# A nanobody against a Pontibacter DUF4251 protein

The starting design is a 122-residue nanobody, lying across the strands and neighbouring loops of a DUF4251 domain-containing protein from Pontibacter. All structures and outcomes here come from computation, not experiment.

Target sequence: MKSLLLVCFFFASSLLSHAQLHESKAIYLEALNQYTLQSDSLYAGNRNHESKTIYLELPGDLDGLPDSLNGYRIVILTQENIKQVYRANNNRLIHTKLFPLRVETGRIIISFIPYSGVRKWNGNLDLSLGDGVQVHFQYDCQSESFQYERVVSWGI

Starting nanobody: QVQLVESGGGLVQAGGSLRLSCAASGSIFSLNPMGWYRQAPGKQRELVAVILSEDQTAYADSVEGRSTISSDNAKNTVYLQLSSLKPEDTAVYYCNAIELGPPTSVPDQQYWGQGTQVTVSS

Here is the predicted structure of the unmutated complex.
Amino acid sequence: MKSLLLVCFFFASSLLSHAQLHESKAIYLEALNQYTLQSDSLYAGNRNHESKTIYLELPGDLDGLPDSLNGYRIVILTQENIKQVYRANNNRLIHTKLFPLRVETGRIIISFIPYSGVRKWNGNLDLSLGDGVQVHFQYDCQSESFQYERVVSWGI
Amino acid sequence: QVQLVESGGGLVQAGGSLRLSCAASGSIFSLNPMGWYRQAPGKQRELVAVILSEDQTAYADSVEGRSTISSDNAKNTVYLQLSSLKPEDTAVYYCNAIELGPPTSVPDQQYWGQGTQVTVSS
Repeated sequence: MKSLLLVCFFFASSLLSHAQLHESKAIYLEALNQYTLQSDSLYAGNRNHESKTIYLELPGDLDGLPDSLNGYRIVILTQENIKQVYRANNNRLIHTKLFPLRVETGRIIISFIPYSGVRKWNGNLDLSLGDGVQVHFQYDCQSESFQYERVVSWGI
Repeated sequence: QVQLVESGGGLVQAGGSLRLSCAASGSIFSLNPMGWYRQAPGKQRELVAVILSEDQTAYADSVEGRSTISSDNAKNTVYLQLSSLKPEDTAVYYCNAIELGPPTSVPDQQYWGQGTQVTVSS
């Protein structure tokens, strides 16, 4: 058992292929799936969560995420649309940032931070944070892939 | 059980700097994420900075560019370096950490320190 786990971790740490890049897109999709499943609990006491919409800022040039998931509409915030999206929401929305994945010894961690976002009269954004959600994946030697493990909620 | 103890607070003049420390009992590889919050009188507690993973951090806009969060795994300690301090930074600063349970069987636990006072005089 322990010897197999040691070999598994060595094998996982040496994977630097095109398959790893393709798997990262699948990992982001599963992370969003888990985040949307948690989002009713995250917004349970928030009366301003009226439309079941997640406003999501992506890391880098990540693409391929769906327009809806688990009853949520997914709106990708971009430099081109962000001011219009804020204006359509009375200049206040939950501005969720998705962070680039991190690999830590046989584990992938993907973080979501739902900022309280306010667009000021001068046009600048003010993003306040207080909590977040991490989605953890662990490498499984039998499937030779990273598999969803858990959601970790942190903060207030 | 994890215990978090903050230190490094005090009285400092505006424009000054402080380094806050949070010492954790237990293995730091089982604590993720870790962060710093603050609470000014009459205000709600707010997040200042968080280490999301080994070298991934996030900051509140109010301290962006004036603070650095870091960790020392050998000492089980997380630091918050504050610079260019303003009277508005006056607050009690709290350390926060998540202890991850074993996979699938034990819930994760969130811990808070007792806090350390930072007072910035004009």

Numbering is sequential along each chain and follows no antibody scheme. The nanobody's Pro33, Leu47, Val50, Leu52 and Ile98 gather around target Trp154. In CDR2, Asp55 forms a salt bridge with target Arg102, while in CDR3, Asp108 forms one with target Arg150. Framework residues Tyr37, Arg45 and Trp112 rest against target Ile156.

Each variant is compared with the parent sequence, meaning the best design so far. Residues belong to the nanobody unless marked as the target's.

## Around target Trp154

Q: What does Pro33Lys do in CDR1?

A: It is predicted to be very damaging. Pro33 rests against target Gln134 and Trp154, whereas the lysine variant has no reliably modelled pose. A long, charged side chain probably fits poorly where a compact ring sat, and proline's backbone restraint is also lost.

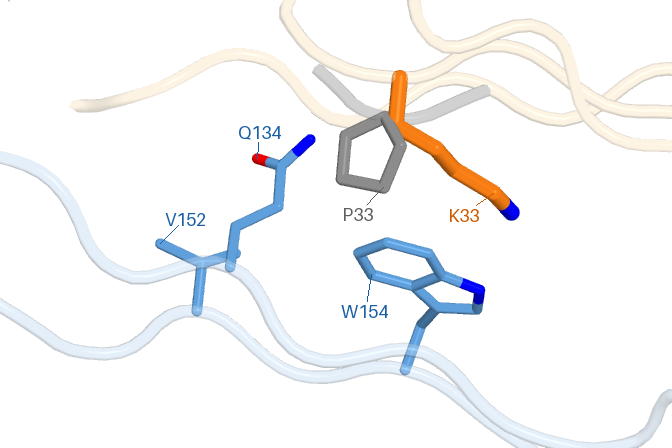
Pro33Lys near target Gln134, Val152 and Trp154, with the old side chain in gray, the new one in orange and target residues in blue. Here and below, any dashes link polar atoms that lie close in one sampled model; some don't hold up in repeat predictions, and the text doesn't count them.

Q: How does Val50Lys fare in CDR2?

A: Predicted binding is much weaker. Val50 lies against target Trp154, and with lysine there the complex cannot be placed with confidence. The likely problem is the cost of burying a longer, charged side chain in a nonpolar patch.

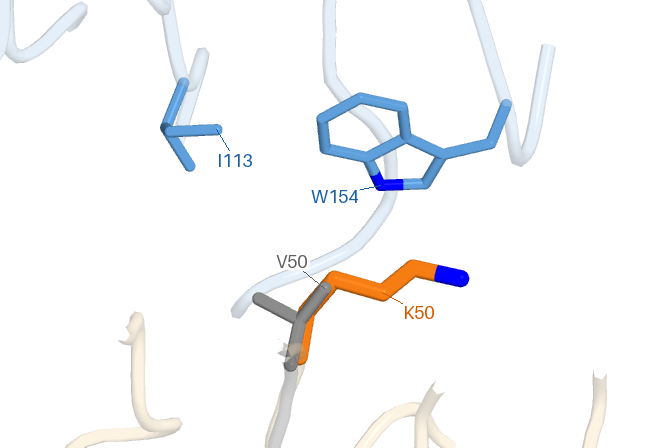
Val50Lys beside target Ile113 and Trp154.

## CDR3 and the CDR2 face

Q: What happens with Asp108Glu in CDR3?

A: This variant ranks higher and becomes the parent sequence. Asp108 pairs with target Arg150, but the longer glutamate lies against target Val152 instead. Gly101 also loses its backbone hydrogen bond to target Arg150, and Pro103 leaves target Glu149. With so much given up, the contacts do not readily explain the gain.

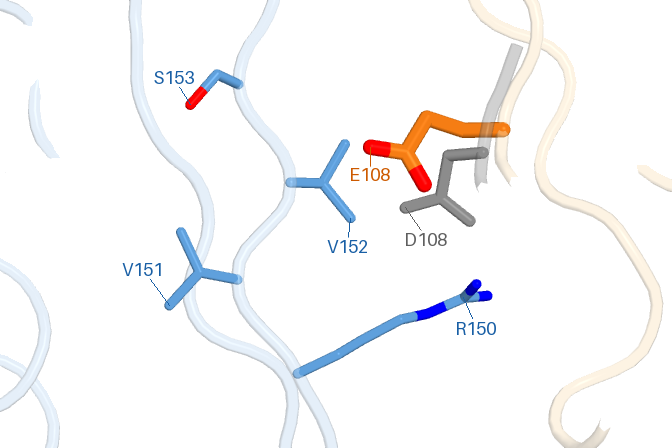
Asp108Glu alongside target Arg150, Val151, Val152 and Ser153.

Q: What comes of combining Pro33Asp, Val50Leu and Leu52Asn?

A: The combination is predicted to impair binding severely. In the parent, Pro33 and Val50 touch target Trp154, while Leu52 touches target Phe99 and hydrogen-bonds through its backbone to target Arg102. The variant finds no dependable pose. Two polar groups and extra bulk may disrupt this nonpolar patch, though no single substitution can be blamed.

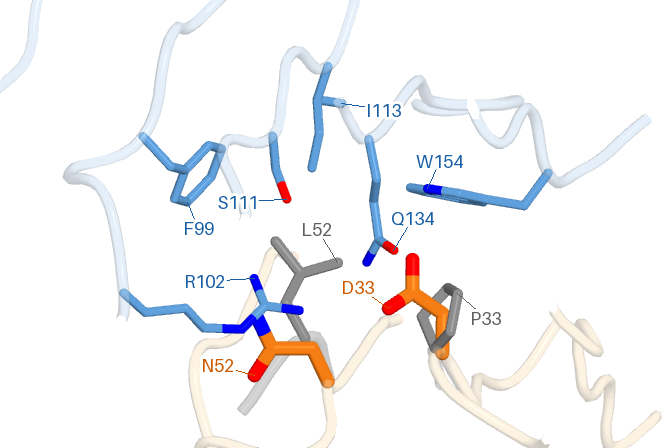
Leu52Asn and Pro33Asp, laid onto the parent's pose, near target Phe99, Arg102, Gln134 and Trp154.

Q: How do Ala58Val and Tyr59Arg in CDR2 work with Val106Ala in CDR3?

A: The variant ranks far lower. Val58 presses on target Phe99, Ile113 and Leu129, which alanine only grazes, while positions 59 and 106 stay marginal. Despite some new contacts elsewhere, Tyr37 and Arg45 lose target Ile156, and Leu47 loses target Trp154. The added bulk at 58 may lever the framework away, but it is not tested alone.

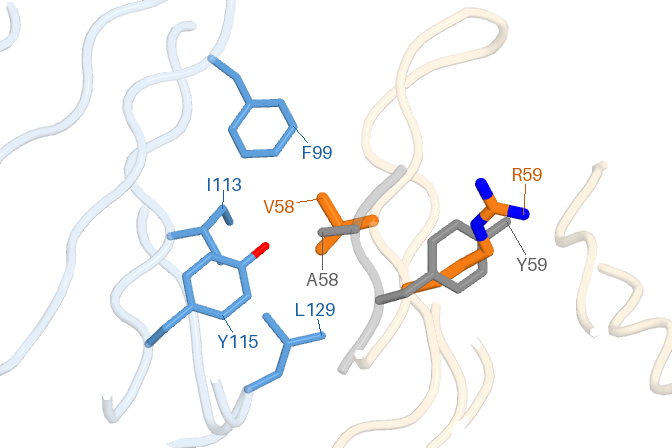
Ala58Val and Tyr59Arg facing target Phe99, Ile113, Tyr115 and Leu129.

Q: What about Leu52Phe, Leu100Thr and Glu108Met?

A: Together they are predicted to be very harmful. Phe52 trades leucine's contact with target Phe99 for target Arg102, Ile113 and Trp154, and the backbone hydrogen bond to target Arg102 disappears. Thr100 and Met108 both keep target Val152, with Thr100 adding target His136. Ser53 loses target Arg102, and Asp61 its backbone bond to target Leu127, so the larger ring may be displacing CDR2.

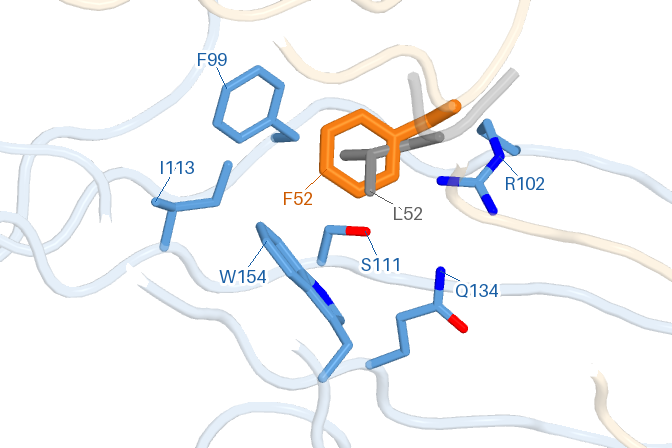
Leu52Phe among target Phe99, Arg102, Ile113 and Trp154.

Q: What is the effect of Tyr59Glu on its own?

A: Predicted binding is weaker. Tyrosine and glutamate both merely brush target Tyr115 and Leu129, and neighbouring Ala60 gains a contact with target Leu129. These contacts leave the decline unexplained.

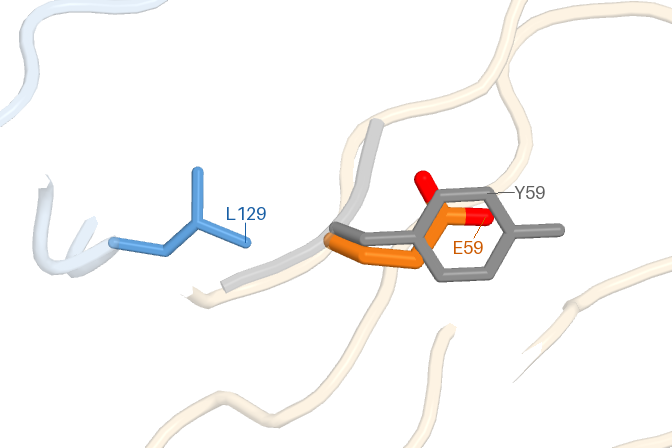
Tyr59Glu near target Leu129.

## The flanks at target Glu104 and Arg150

Q: What follows from Ser30Arg, Glu54Gly and Gly101Pro, one in each CDR?

A: The set is predicted to be advantageous, and all three carry forward. Ser30 has no stable partner, whereas Arg30 forms a salt bridge with target Glu104 and lies along target Arg107 despite their like charges. Gly54 only skims target Glu104, but removing the glutamate may ease repulsion there. Pro101 makes a backbone hydrogen bond to target Arg150, which glycine hardly reaches, perhaps by stiffening the loop.

Pro33 also regains target Gln134, and Leu52 regains target Ser111 and Ile113, although Asn32, Leu52 and Gln56 give up hydrogen bonds to target Arg102. The credit belongs to the group.

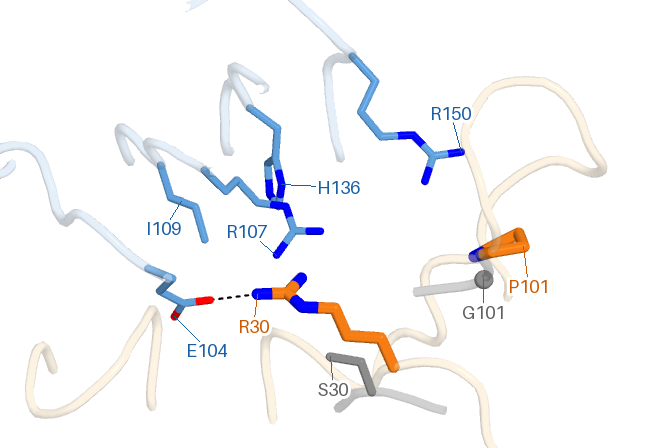
Ser30Arg and Gly101Pro with target Glu104, Arg107 and Arg150.

Q: Where do Gly54Pro, Leu100Phe and Pro103Tyr leave the design?

A: It ranks far below the parent sequence. Pro54 loses glycine's faint contact with target Glu104, Phe100 moves from target Val152 to target His136, and Tyr103 exchanges packing against target Glu149 for a backbone hydrogen bond to target Arg150. Leu52 also lets go of target Ser111 and Ile113. A constrained CDR2 turn or a bulkier CDR3 could be responsible.

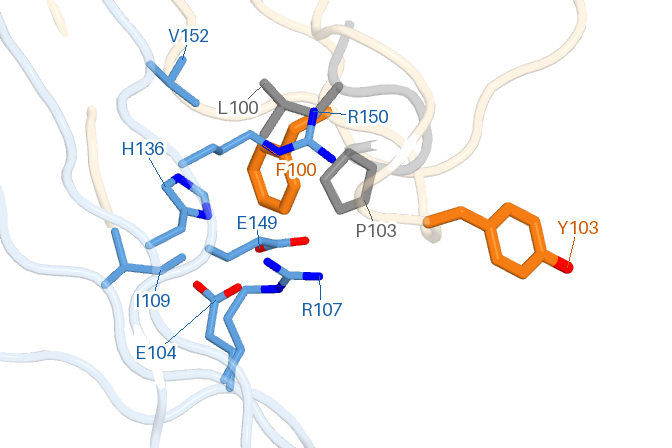
Leu100Phe and Pro103Tyr near target His136, Glu149, Arg150 and Val152.

Q: How does the design respond to Asn32Lys, Pro33Leu and Leu52Ser?

A: These substitutions are predicted to be highly damaging. All three original residues engage target Gln134, Asn32 and the Leu52 backbone through hydrogen bonds. Pro33 and Leu52 also touch target Trp154. No convincing pose emerges for the variant, plausibly because CDR1 becomes crowded while serine leaves leucine's nonpolar space unfilled.

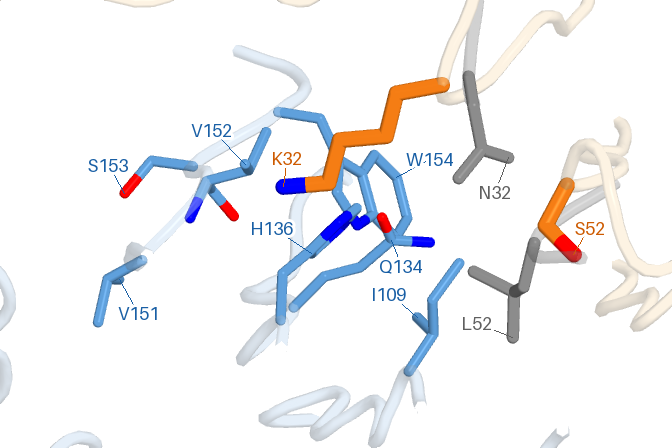
Leu52Ser and Asn32Lys, laid onto the parent's pose, near target Gln134, His136 and Trp154.

Q: What does Arg30Asn do by itself?

A: It is predicted to impair binding greatly. Asn30 holds no lasting contact, so the salt bridge to target Glu104 and the packing against target Arg107 both vanish. Asn32 and Pro33 also lose target Gln134, although a few contacts form elsewhere. Since serine likewise finds no partner here, arginine's reach and positive charge probably help hold CDR1 in place.

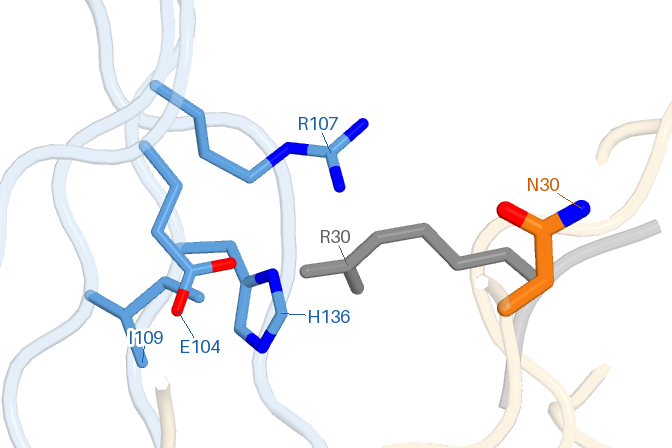
Arg30Asn near target Glu104, Arg107, Ile109 and His136.

Q: How does Leu100Ile compare in CDR3?

A: It is predicted to be tolerated, ranking about level, and the parent keeps leucine. Isoleucine retains target Val152 and adds target Arg150. The loop swaps partners: Val106 and Glu108 bond to target Arg150 in place of Pro101, and Thr104 takes over target Glu149 from Pro103. Either aliphatic side chain appears to suit the site.

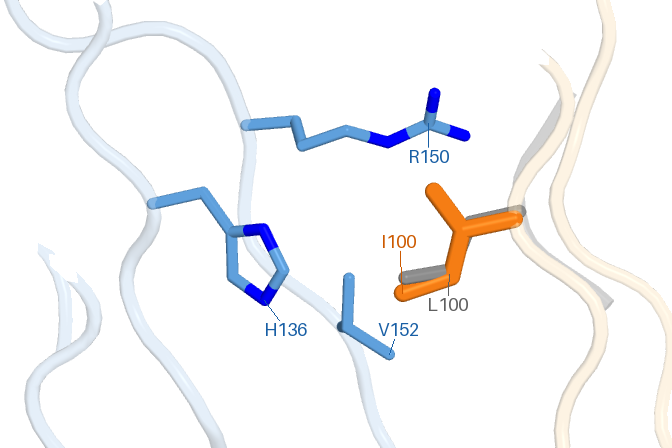
Leu100Ile beside target His136, Arg150 and Val152.

## The central patch and its surrounding loops

Q: What is the result of Val50Leu, Leu52Ala and Leu100Gln?

A: Predicted binding is far weaker. In the parent, Val50 meets target Trp154, Leu52 spans target Phe99, Ser111, Ile113 and Trp154, and Leu100 covers target Val152. The variant's placement is uncertain. Shrinking 52 and making 100 polar probably removes packing that a larger residue at 50 cannot replace.

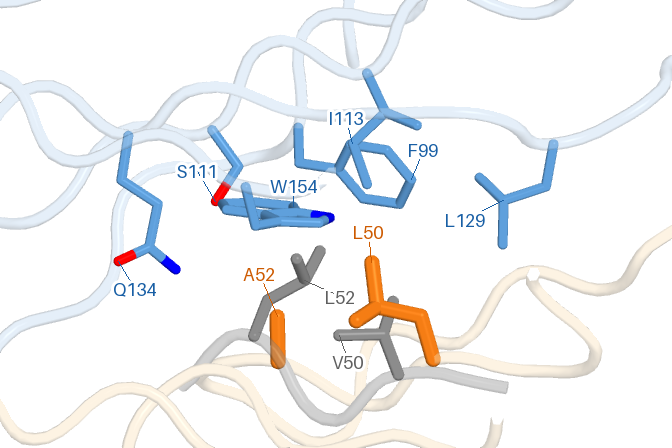
Leu52Ala and Val50Leu near target Phe99, Ser111, Ile113 and Trp154.

Q: What do Pro33Ile, Tyr59Phe and Pro101Ala do together?

A: They are predicted to be very harmful. Locally, little changes: Ile33 still meets target Gln134 and Trp154, Phe59 remains peripheral, and Ala101 keeps the backbone bond to target Arg150. Farther away, Tyr37 and Arg45 lose target Ile156, and Tyr37 loses its hydrogen bond to the target Gly130 backbone. Removing two prolines may loosen the loops, but the cause is unclear.

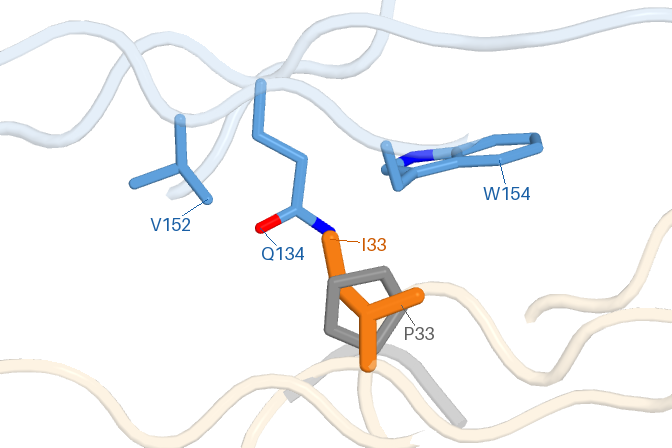
Pro33Ile against target Gln134, Val152 and Trp154.

Q: How do Ile98Val, Pro103Ser and Glu108Asp play out in CDR3?

A: The trio is predicted to be helpful and gives the new parent sequence. Val98 keeps isoleucine's contact with target Trp154 and adds target Val152. Ser103 gives up target Glu149 and only brushes target Arg150. Asp108 restores the salt bridge to target Arg150, where glutamate now makes only glancing contact.

Thr104 gains target Arg150 and Gln110 gains target Trp154, while Tyr37 loses its bond to target Gly130. Because glutamate ranks above aspartate in the starting design, the preference at 108 may depend on the surrounding loop, or the other two substitutions may supply the gain.

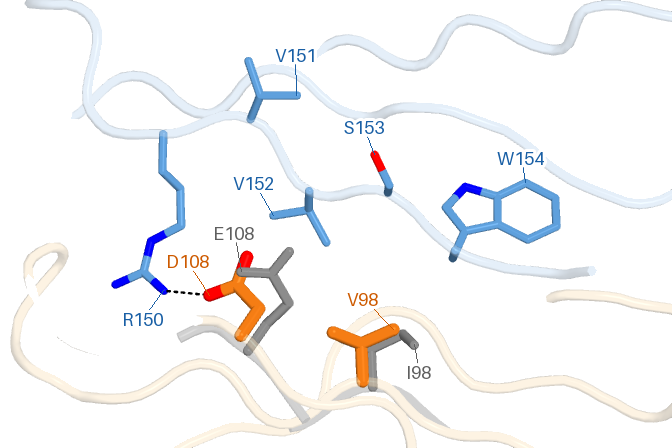
Ile98Val and Glu108Asp along target Arg150, Val152 and Trp154.

Q: What happens with Asp55Gly, Thr104Pro and Pro107Ala?

A: The variant ranks much lower. In the parent, Asp55 pairs with target Arg102, Thr104 rests on target Glu149 and Arg150, and Pro107 has no regular partner. The variant yields no trustworthy pose. Losing the salt bridge, reshaping CDR3 by relocating a proline, or both could account for this.

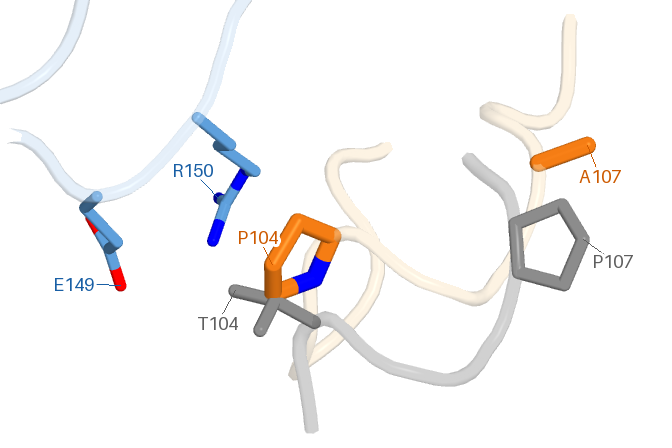
Thr104Pro and Pro107Ala near target Glu149 and Arg150.

Q: What is the effect of Asn32Pro, Ser53Pro and Ser103Thr?

A: They are predicted to impair binding sharply. Pro32 lacks asparagine's hydrogen bond to target Gln134. Pro53 shifts to target Ile109 and Gln134, abandoning serine's contact with target Arg102 and its hydrogen bond to target Glu104. Position 103 stays marginal. Leu52 also loses target Ser111, Ile113 and Gln134, suggesting that the prolines distort the loops as well as removing polar groups.

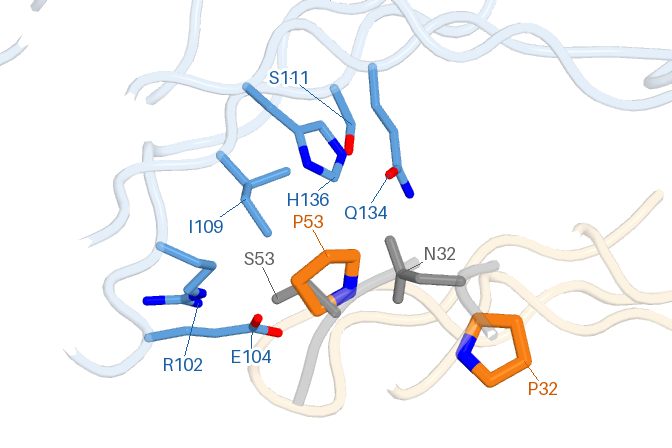
Ser53Pro and Asn32Pro near target Arg102, Glu104, Ile109 and Gln134.

## What this target wants

The best design carries Ser30Arg, Glu54Gly, Ile98Val, Gly101Pro and Pro103Ser, with position 108 back at aspartate. It ranks far above the start, and its modelled interface is confident.

Final nanobody: QVQLVESGGGLVQAGGSLRLSCAASGSIFRLNPMGWYRQAPGKQRELVAVILSGDQTAYADSVEGRSTISSDNAKNTVYLQLSSLKPEDTAVYYCNAVELPPSTSVPDQQYWGQGTQVTVSS

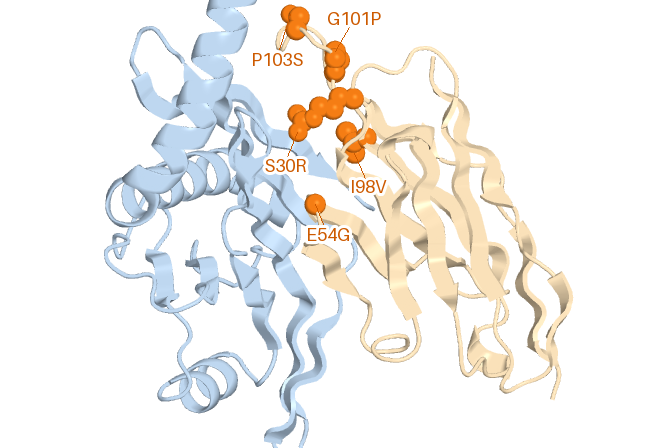
The final complex, with the target in pale blue, the nanobody in pale orange and side chains that differ from the start as orange spheres.

The predictions favor compact nonpolar side chains around target Trp154: Pro33, Val50, Leu52 and Val98, supported by Leu47. Leucine or isoleucine at 100 covers target Val152, and Tyr37 and Trp112 rest on target Ile156.

Around that centre, they favor polar partners. Arg30 pairing with target Glu104 has the clearest support, with Ser53 and the Gly54 backbone bonding to the same residue. Asn32 meets target Gln134, Asp55 meets target Arg102, and the Pro101 backbone and Asp108 meet target Arg150, although that last salt bridge is not always needed.

The predictions argue against lysine at 33 or 50, asparagine at 30 and glutamate at 59. Evidence from combined substitutions also cautions against replacing Leu52, enlarging Ala58, or placing proline at 32, 53, 54 or 104.